# A minibinder against a GreA/GreB C-terminal domain

The target is the C-terminal region of a GreA/GreB transcription elongation factor from Prosthecobacter: MNKILYYDRVHLRALQEAELPVDERELIIQIVPNYEADVLSGRISADAPLAKAVLHRRQGDVVTVRTRDQSIPMRILDVEKSRAAG

The starting design is a minibinder of 93 residues: SDELLEAVEESDDEAAEEEVVEALRERARERAARSGNPEAFLRIVERRLRRGPRPVIRAIRLGPLLMGDEENPLDRLAESLRPSPEELERAAQ

This is the structural model for those sequences.
């Protein structure tokens, strides 16, 4: 089934209540080990707040991403299961 | 500076955005100087920056989500852009 794992490509959208600019409410990310992080390409560390909220969830889930100052509700719109080879 | 980071977090000021990217480059240069291969290090970083300032600004604005809250956003991003030893070795060839 479709639990989100490392390297899966995940499309997220912040819900309307979020305090994010409208044009920055959608994100496309992959969760990777810390040493593979490259935030500008969308690869985020498994230790990042967004990764913690998303890992092992499923397409369609609404998750709440908690930071020091914010709680941001986001919907998981789409999950593409990864392939190890590039 | 904190004022520059606040300006780019709240607006789309192009001049402020370019100043943020240059501050990031300076941090990358400092890290490259301490690496085993500064030229390859900077080549990889510049490749990652070629999409212009908007991905950098987005990463800073979303920094708490993408990288956590515990460090200066520019330092967090510079560390996130650090090439791995394998990347440096490959790029040196």
């Amino acid at each position: 089934m479709n639990k989100i794992l490392y390297y899966d490509r995940v499309h997220l959208r912040a819900l309307q209540e979020a305090e994010l600019p409208v044009d920055e409410r959608e994100l496309i990310i992959q969760i990777v080990p810390n040493y593979e992080a490259d935030v500008l390409s969308g690869r985020i560390s498994a230790d990042a707040p967004l990764a913690k909220a998303v890992l092992h969830r499923r397409q369609g889930d609404v998750v709440t991403v908690r930071t020091r100052d914010q709680s941001i509700p986001m919907r998981i719109l789409d999950v593409e299961k990864s392939r190890a080879a590039g | 500076s904190d004022e520059l980071l606040e300006a780019v977090e709240e607006s789309d000021d192009e001049a402020a955005e370019e100043e943020v990217v240059e501050a990031l480059r300076e941090r990358a240069r400092e890290r490259a100087a301490r690496s085993g291969n500064p030229e390859a290090f900077l080549r990889i970083v510049e490749r990652r920056l070629r999409r212009g300032p908007r991905p950098v600004i987005r990463a800073i604005r979303l920094g708490p989500l993408l990288m956590g809250d515990e460090e200066n956003p520019l330092d967090r991003l510079a560390e996130s852009l650090r090439p791995s030893p394998e990347e440096l070795e490959r790029a040196a060839q």

The site is a largely hydrophobic surface with charged borders. Binder helix 4 lies across it, meeting target L27, V39 and I44 and making a backbone hydrogen bond with target L50. Arginines early in that helix face target E24, and the loop after it reaches target R68. Alongside, binder helix 3 meets target D38, and helix 5 rests on target L40.

All structures and binding effects described here are computed predictions, with no measurement behind them. Each trial mutates the best binder so far, which we call the baseline.

## Helix 4 and the acidic edge

Trial 1 combines R27M, P55A and R61K. Binder R27, in helix 2, has no lasting contact with the target, while in helix 4, P55 grazes target L40 and R61 forms a salt bridge with target E24. This variant is predicted to bind more tightly than the baseline, and all three mutations carry forward.

Binder M27 stays off the target, A55 still grazes target L40, and K61 only brushes target E24. Elsewhere, binder R51 now settles against target L40. That added packing may help, but we cannot credit any one mutation.

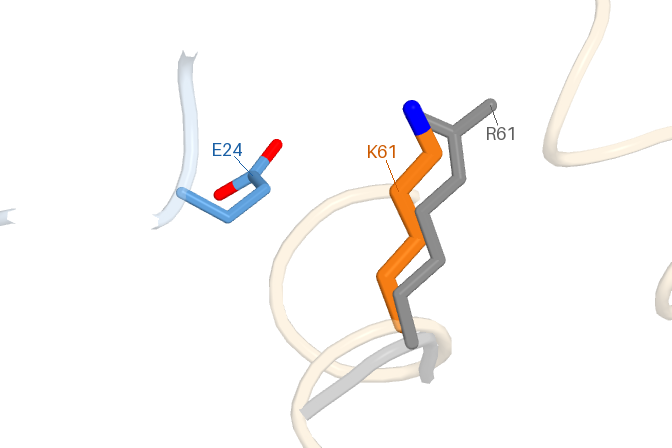
R61K beside target E24, with the old side chain in gray, the new one in orange and the target in blue. Each close-up shows one of several predicted models, with close polar atoms joined by dashes; a bond that most other predictions lack is treated as absent in the text.

Trial 2 makes L62I in helix 4, where the leucine lies against target E24 and L27. The modelled complex is likely looser than with the baseline, so leucine stays. Isoleucine reaches the same partners, and binder A55 packs more closely on target L40, so the contacts offer no clear explanation. Branching next to the backbone may suit this helical position less well.

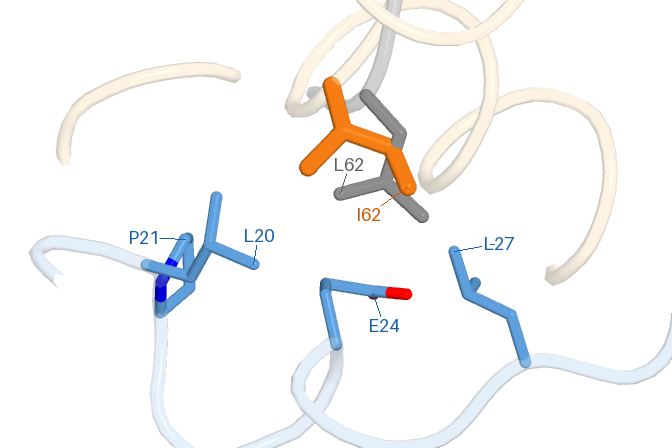
L62I with target L20, P21, E24 and L27.

## A loop outside the contact surface

Trial 3 introduces N37Y in a binder loop that makes no persistent contact with the target. For this variant, the interface is predicted to bind better, and Y37 joins the baseline. The tyrosine does not engage the target either. An effect on the binder's own fold is conceivable, but the contacts do not account for the gain.

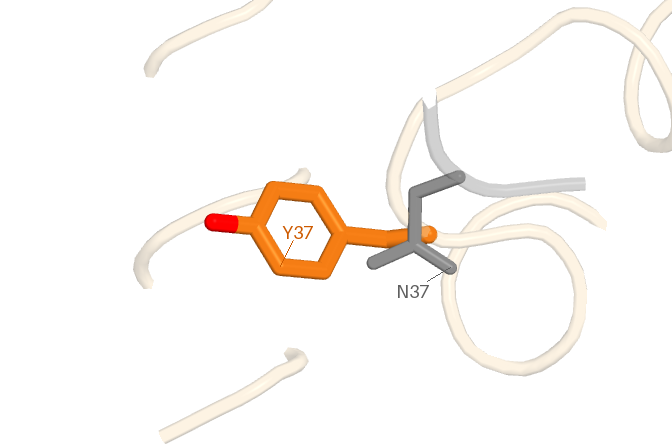
N37Y, with no target residue near enough to be drawn.

## Around target V39 and L40

Trial 4 brings together A16G, R51E and L66F. Binder A16, in helix 2, is off the interface. Binder R51, in helix 3, lies across target L40 and S41 and hydrogen-bonds to the backbone of the former, while binder L66, in helix 4, fits against target V39 and I44. If tested, this variant is expected to come out far behind the baseline, and none of it is kept.

Neither G16 nor E51 holds on to the target. Binder F66 extends its reach to target L27 and L50, and the surrounding contacts rearrange: helix 5 gains packing on target L40, while binder R48 loses its packing on target D38. A crowding ring, the missing arginine or a helix weakened by glycine could each contribute.

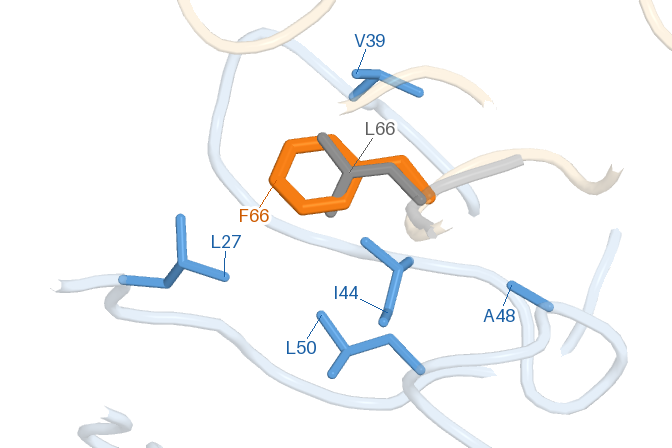
L66F among target L27, V39, I44, A48 and L50.

Trial 5 makes A55F, at the helix 4 position that grazes target L40. The variant is predicted to bind much less tightly than the baseline, so alanine stays. The ring does pack against target L40, but binder R51 loses its packing on target L40 and S41, as does binder R48 on target D38. The bulky side chain probably makes room for itself at the expense of helix 3.

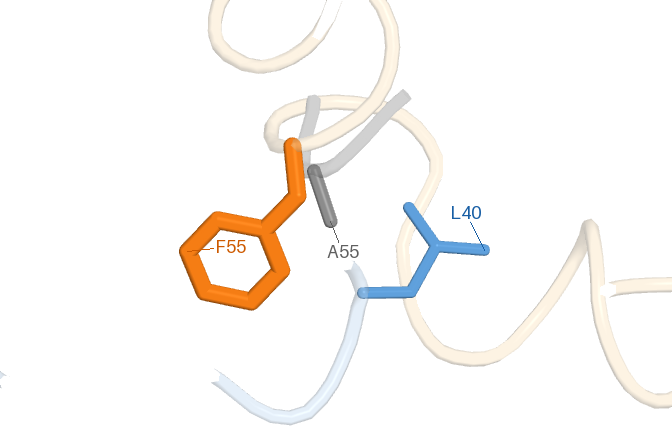
A55F beside target L40.

Trial 6 makes M67F in helix 4, where methionine rests on target V39. The computed complex is likely far looser than with the baseline, and the mutation is dropped. Phenylalanine still meets target V39, but neighbouring binder L66 no longer does. A flexible methionine can plausibly share this small surface in a way that a rigid ring cannot.

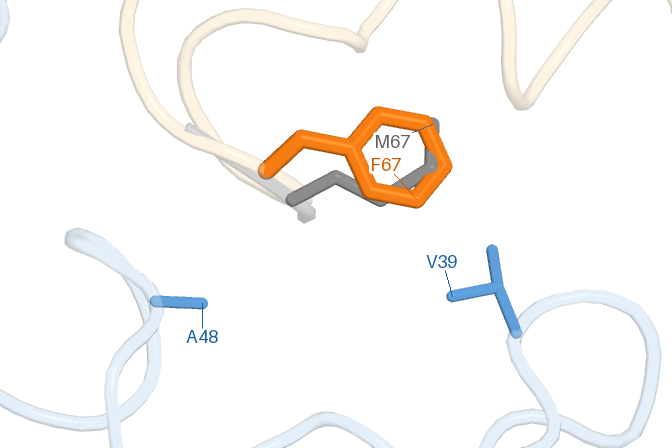
M67F with target V39 and A48.

Trial 7 puts S80K into helix 5, where serine lightly touches target V39. For this variant, the interface is predicted to bind much worse, so serine remains. Lysine finds no stable partner, and binder R48 loses its packing on target D38. A long, charged side chain may be hard to accommodate beside this hydrophobic patch.

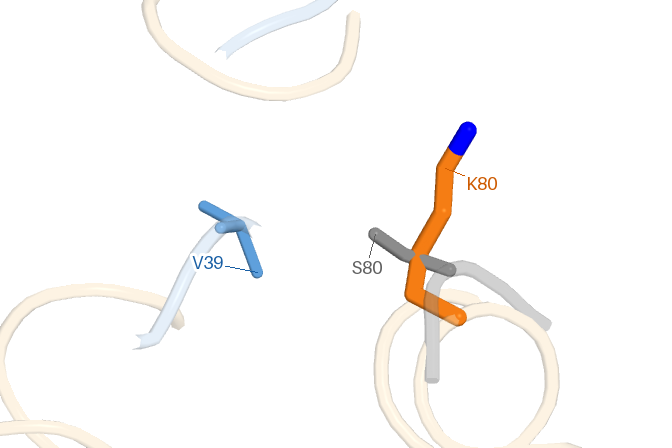
S80K near target V39.

## The backbone contact at target L50

Trial 8 makes L65T in helix 4, at the residue whose backbone hydrogen-bonds to that of target L50. In a test, it would be expected to fall behind the baseline, and leucine is retained.

Threonine preserves the hydrogen bond and touches target V65, but binder L62 and P64 lose their packing on target E24 and T67, respectively. The salt bridge to target E24 passes from binder R58 to K61, and binder E9 pairs with target R68. A short, polar, branched residue seems to seat the helix differently, and the new contacts apparently do not compensate.

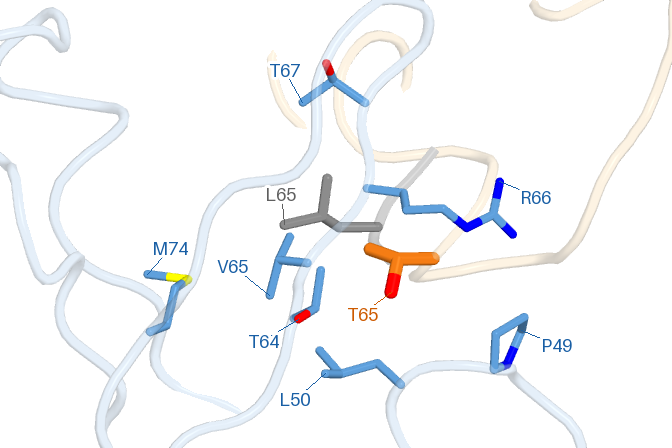
L65T with nearby target residues, including P49, L50, V65, T67 and M74.

## The face of helix 5

Trial 9 makes L81I, where the binder's leucine leans on target L40. The variant is predicted to bind less tightly than the baseline and is set aside. Isoleucine keeps that contact and binder S80 closes on target V39, but binder R48 now lies near the like charge of target R43. The altered branching may shift the binder enough to bring some repulsion.

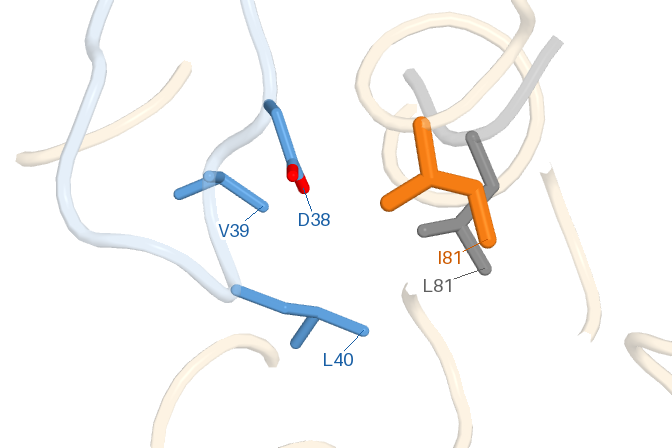
L81I with target D38, V39 and L40.

Trial 10 makes L77K, a turn earlier in helix 5, where leucine only skims target V39 and L40. The complex is predicted to be far looser than with the baseline, so leucine stays. The variant cannot be placed reliably on the target, leaving no new contacts to interpret. One possibility is that leucine helps seal a hydrophobic region where a charge would be costly to bury.

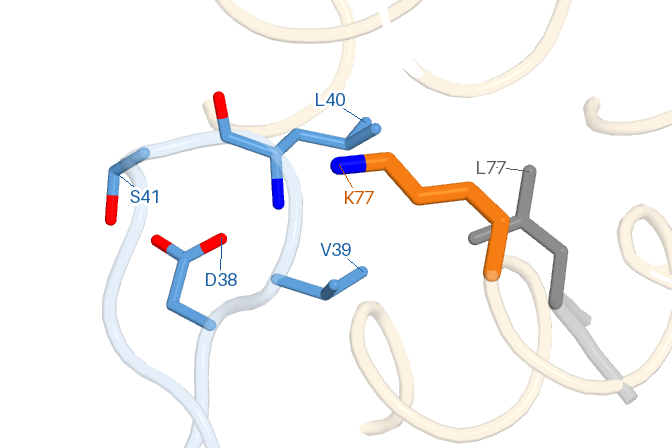
L77K laid onto the earlier design's pose, with target D38, V39, L40 and S41.

## The loop facing target R68

Trial 11 makes E70S in the loop after helix 4, where glutamate has only a glancing contact with target R68. For this variant, the interface is predicted to bind better, and S70 enters the baseline. Serine touches the arginine just as lightly, so the contacts leave the gain unexplained. The glutamate has no salt bridge to give up, and a small, neutral residue may simply suit the loop.

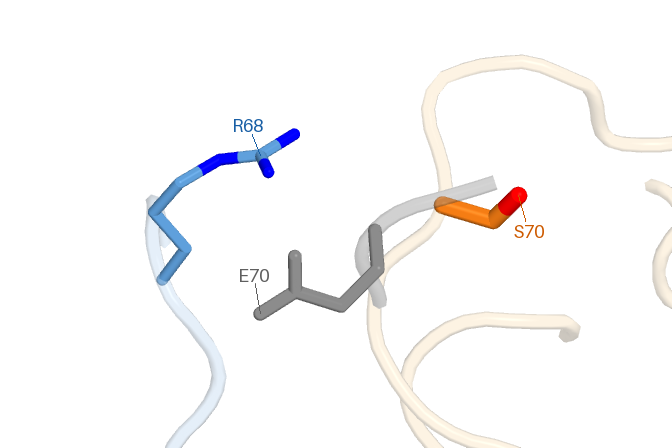
E70S beside target R68.

## Helix 3 against target D38 and L40

Trial 12 makes R51P, replacing the binder arginine that lies over target L40 and S41. If tested, it is expected to come out about level with the baseline, which keeps its arginine. Proline still packs against target L40, though the contact with target S41 goes, as does the salt bridge between binder R48 and target D38. Nonpolar contact with the leucine may be what counts here, which would fit its absence with glutamate in trial 4.

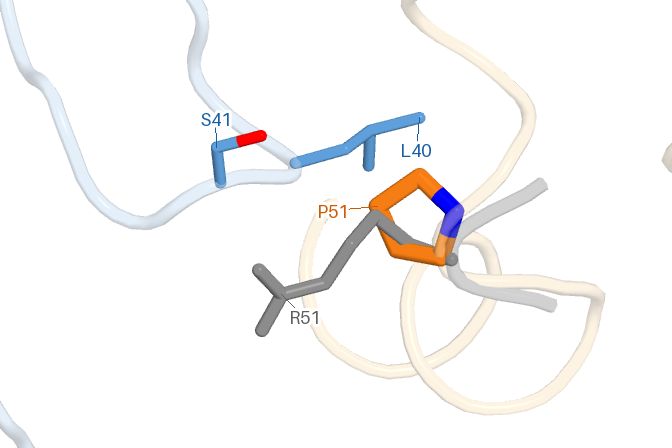
R51P with target L40 and S41.

Trial 13 makes R48H, at the binder arginine that both packs against target D38 and forms a salt bridge with it. The variant is predicted to bind much less tightly than the baseline, so arginine stays. Histidine keeps the packing and offers a hydrogen bond in place of the bridge, while binder L62 comes away from target E24. Since trial 12 loses the same bridge at no clear cost, arginine's reach and shape probably matter beyond its charge.

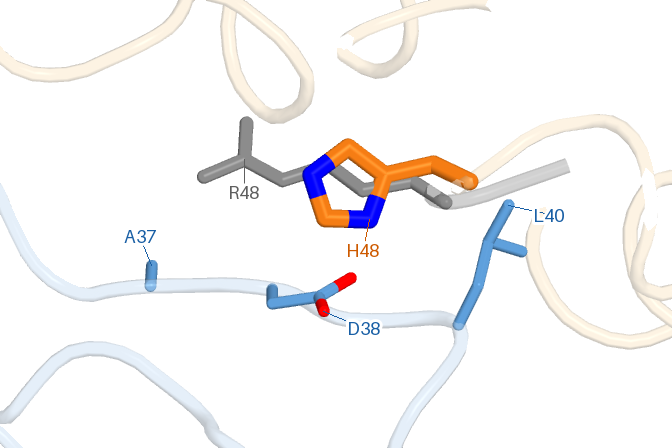
R48H with target A37, D38 and L40.

## Along target T67 and R68

Trial 14 makes P64T in helix 4, where proline sits against target T67. The modelled complex is likely far looser than with the baseline, and proline is kept. No trustworthy bound arrangement emerges, so any reason is tentative. Proline restricts the backbone, and it may set the local shape that presents binder L65 to target L50.

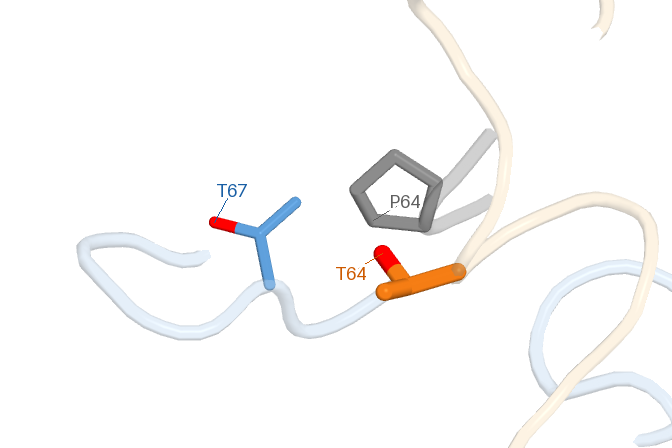
P64T beside target T67.

Trial 15 makes D69R in the following loop, where aspartate lies against target R68 and hydrogen-bonds to its backbone. For this variant, the interface is predicted to bind worse, so aspartate remains. The new arginine still touches target R68, but it loses the hydrogen bond and brings like charges together. Both changes probably contribute.

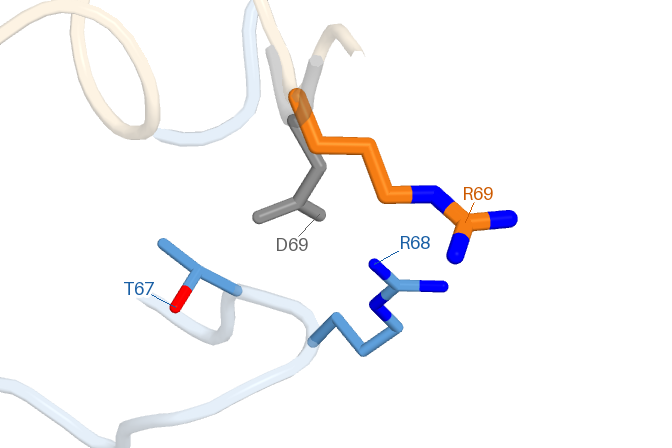
D69R with target T67 and R68.

## Opposite target D23 and E24

Trial 16 makes R58Y in helix 4. The arginine packs against target E24, forms a salt bridge with it and hydrogen-bonds to the backbone of target E26. Put to a test, the variant would be expected to trail the baseline, and it is not carried forward. Tyrosine keeps the packing and hydrogen-bonds to target D23, while binder K61 takes over the salt bridge. With that charge pairing replaced, the cost may lie in fitting a stiff ring against a polar loop.

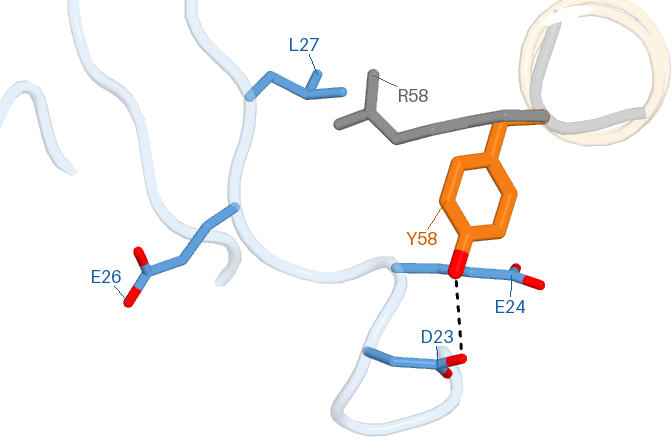
R58Y with target D23, E24, E26 and L27.

Trial 17 makes R58S, removing the same arginine from its contacts with target E24 and E26. This variant is predicted to bind about as tightly as the baseline, which stays unchanged. Serine hydrogen-bonds to target E24, binder R54 and K61 form salt bridges with target E24 and D23, respectively, and binder L62 reaches target L20. Neighbouring basic residues seem able to cover for the arginine when its replacement is small and polar.

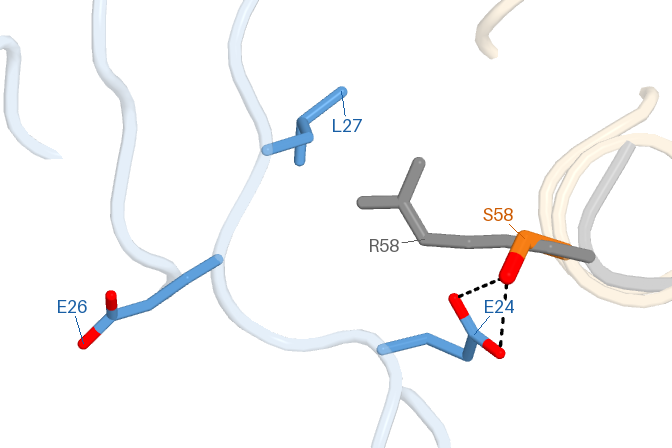
R58S with target E24, E26 and L27.

## Between target L50 and I72

Trial 18 makes L49F in helix 3, where leucine just brushes target L40. The complex is predicted to be much looser than with the baseline, so leucine stays. Phenylalanine makes the same faint contact, and nothing at the interface explains the loss. The ring may instead disturb packing within the binder.

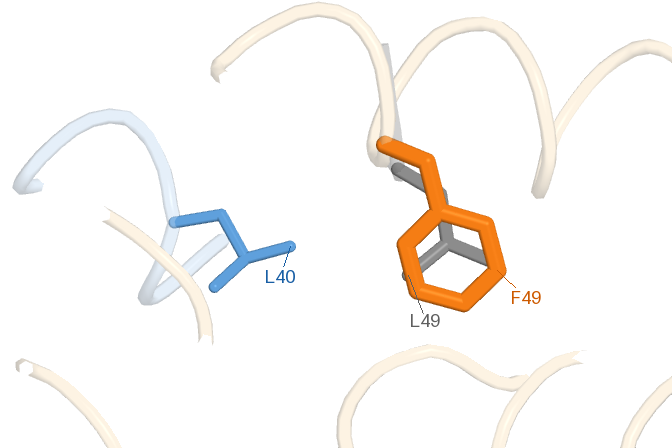
L49F near target L40.

Trial 19 makes L65Y. In the current baseline, this helix 4 leucine rests on target I72 and makes the backbone hydrogen bond with target L50. For this variant, the interface is predicted to bind far worse, and the mutation is discarded.

Tyrosine retains those contacts, adds packing on target V65, T67 and Q70, and hydrogen-bonds to target Q70. Further along the helix, however, binder R58 loses its salt bridge with target E24, as it does with L65T. Both replacements may unsettle the way the helix sits, whatever they gain locally.

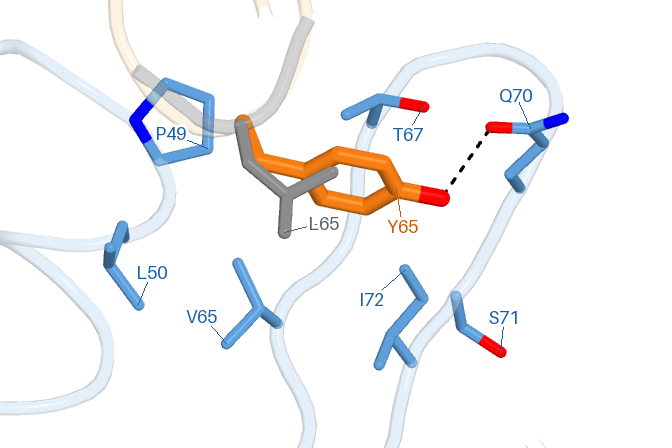
L65Y with nearby target residues, including L50, V65, T67, Q70 and I72.

## The interface as a whole

The best design is the baseline established in trial 11, carrying R27M, N37Y, P55A, R61K and E70S: SDELLEAVEESDDEAAEEEVVEALREMARERAARSGYPEAFLRIVERRLRRGPRAVIRAIKLGPLLMGDSENPLDRLAESLRPSPEELERAAQ

It is predicted to bind far better than the starting design, and its interface is modelled with confidence. The retained mutations all lie at the margins of the contact surface or outside it, so their benefit may be largely indirect.

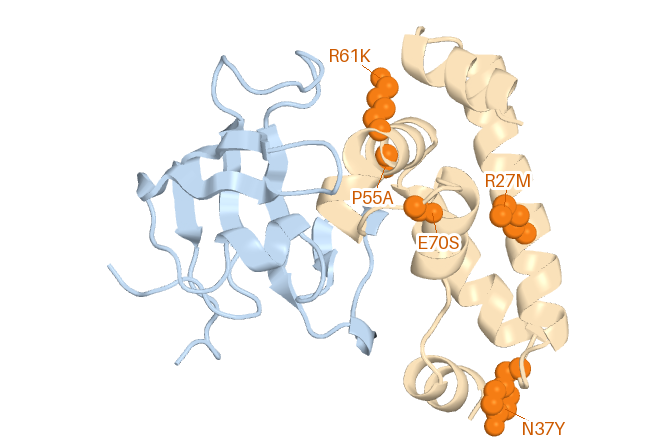
The whole final complex, with the target in pale blue, the binder in pale orange and side chains that differ from the start as orange spheres.

Against this target, the predictions favor an aliphatic centre of closely matched shape. On binder helix 4, that means L62 against target E24 and L27, P64 against target T67, L65 at target L50 and I72, L66 on target V39 and I44, and a flexible M67 sharing target V39. Binder R51, V56 and L81 gather around target L40, and binder S84 meets target Y35. Nearby, the predictions prefer leucine at binder positions 49 and 77 and small residues at 55 and 80.

At the polar borders, they favor a long arginine at binder position 48 for target D38, a hydrogen-bond acceptor such as aspartate at 69 for the backbone of target R68, and serine over glutamate at 70. Target E24 appears to want a basic partner, though more than one binder position can supply it, and binder position 58 accepts serine as well as arginine.

The predictions argue against aromatic rings in and around the hydrophobic centre, isoleucine or threonine in place of its leucines, and replacing binder P64. They also disfavor lysine on the contact face of helix 5 and a positive charge opposite target R68. A larger side chain that touches more of this target is a poor trade when it displaces the contacts its neighbours already make.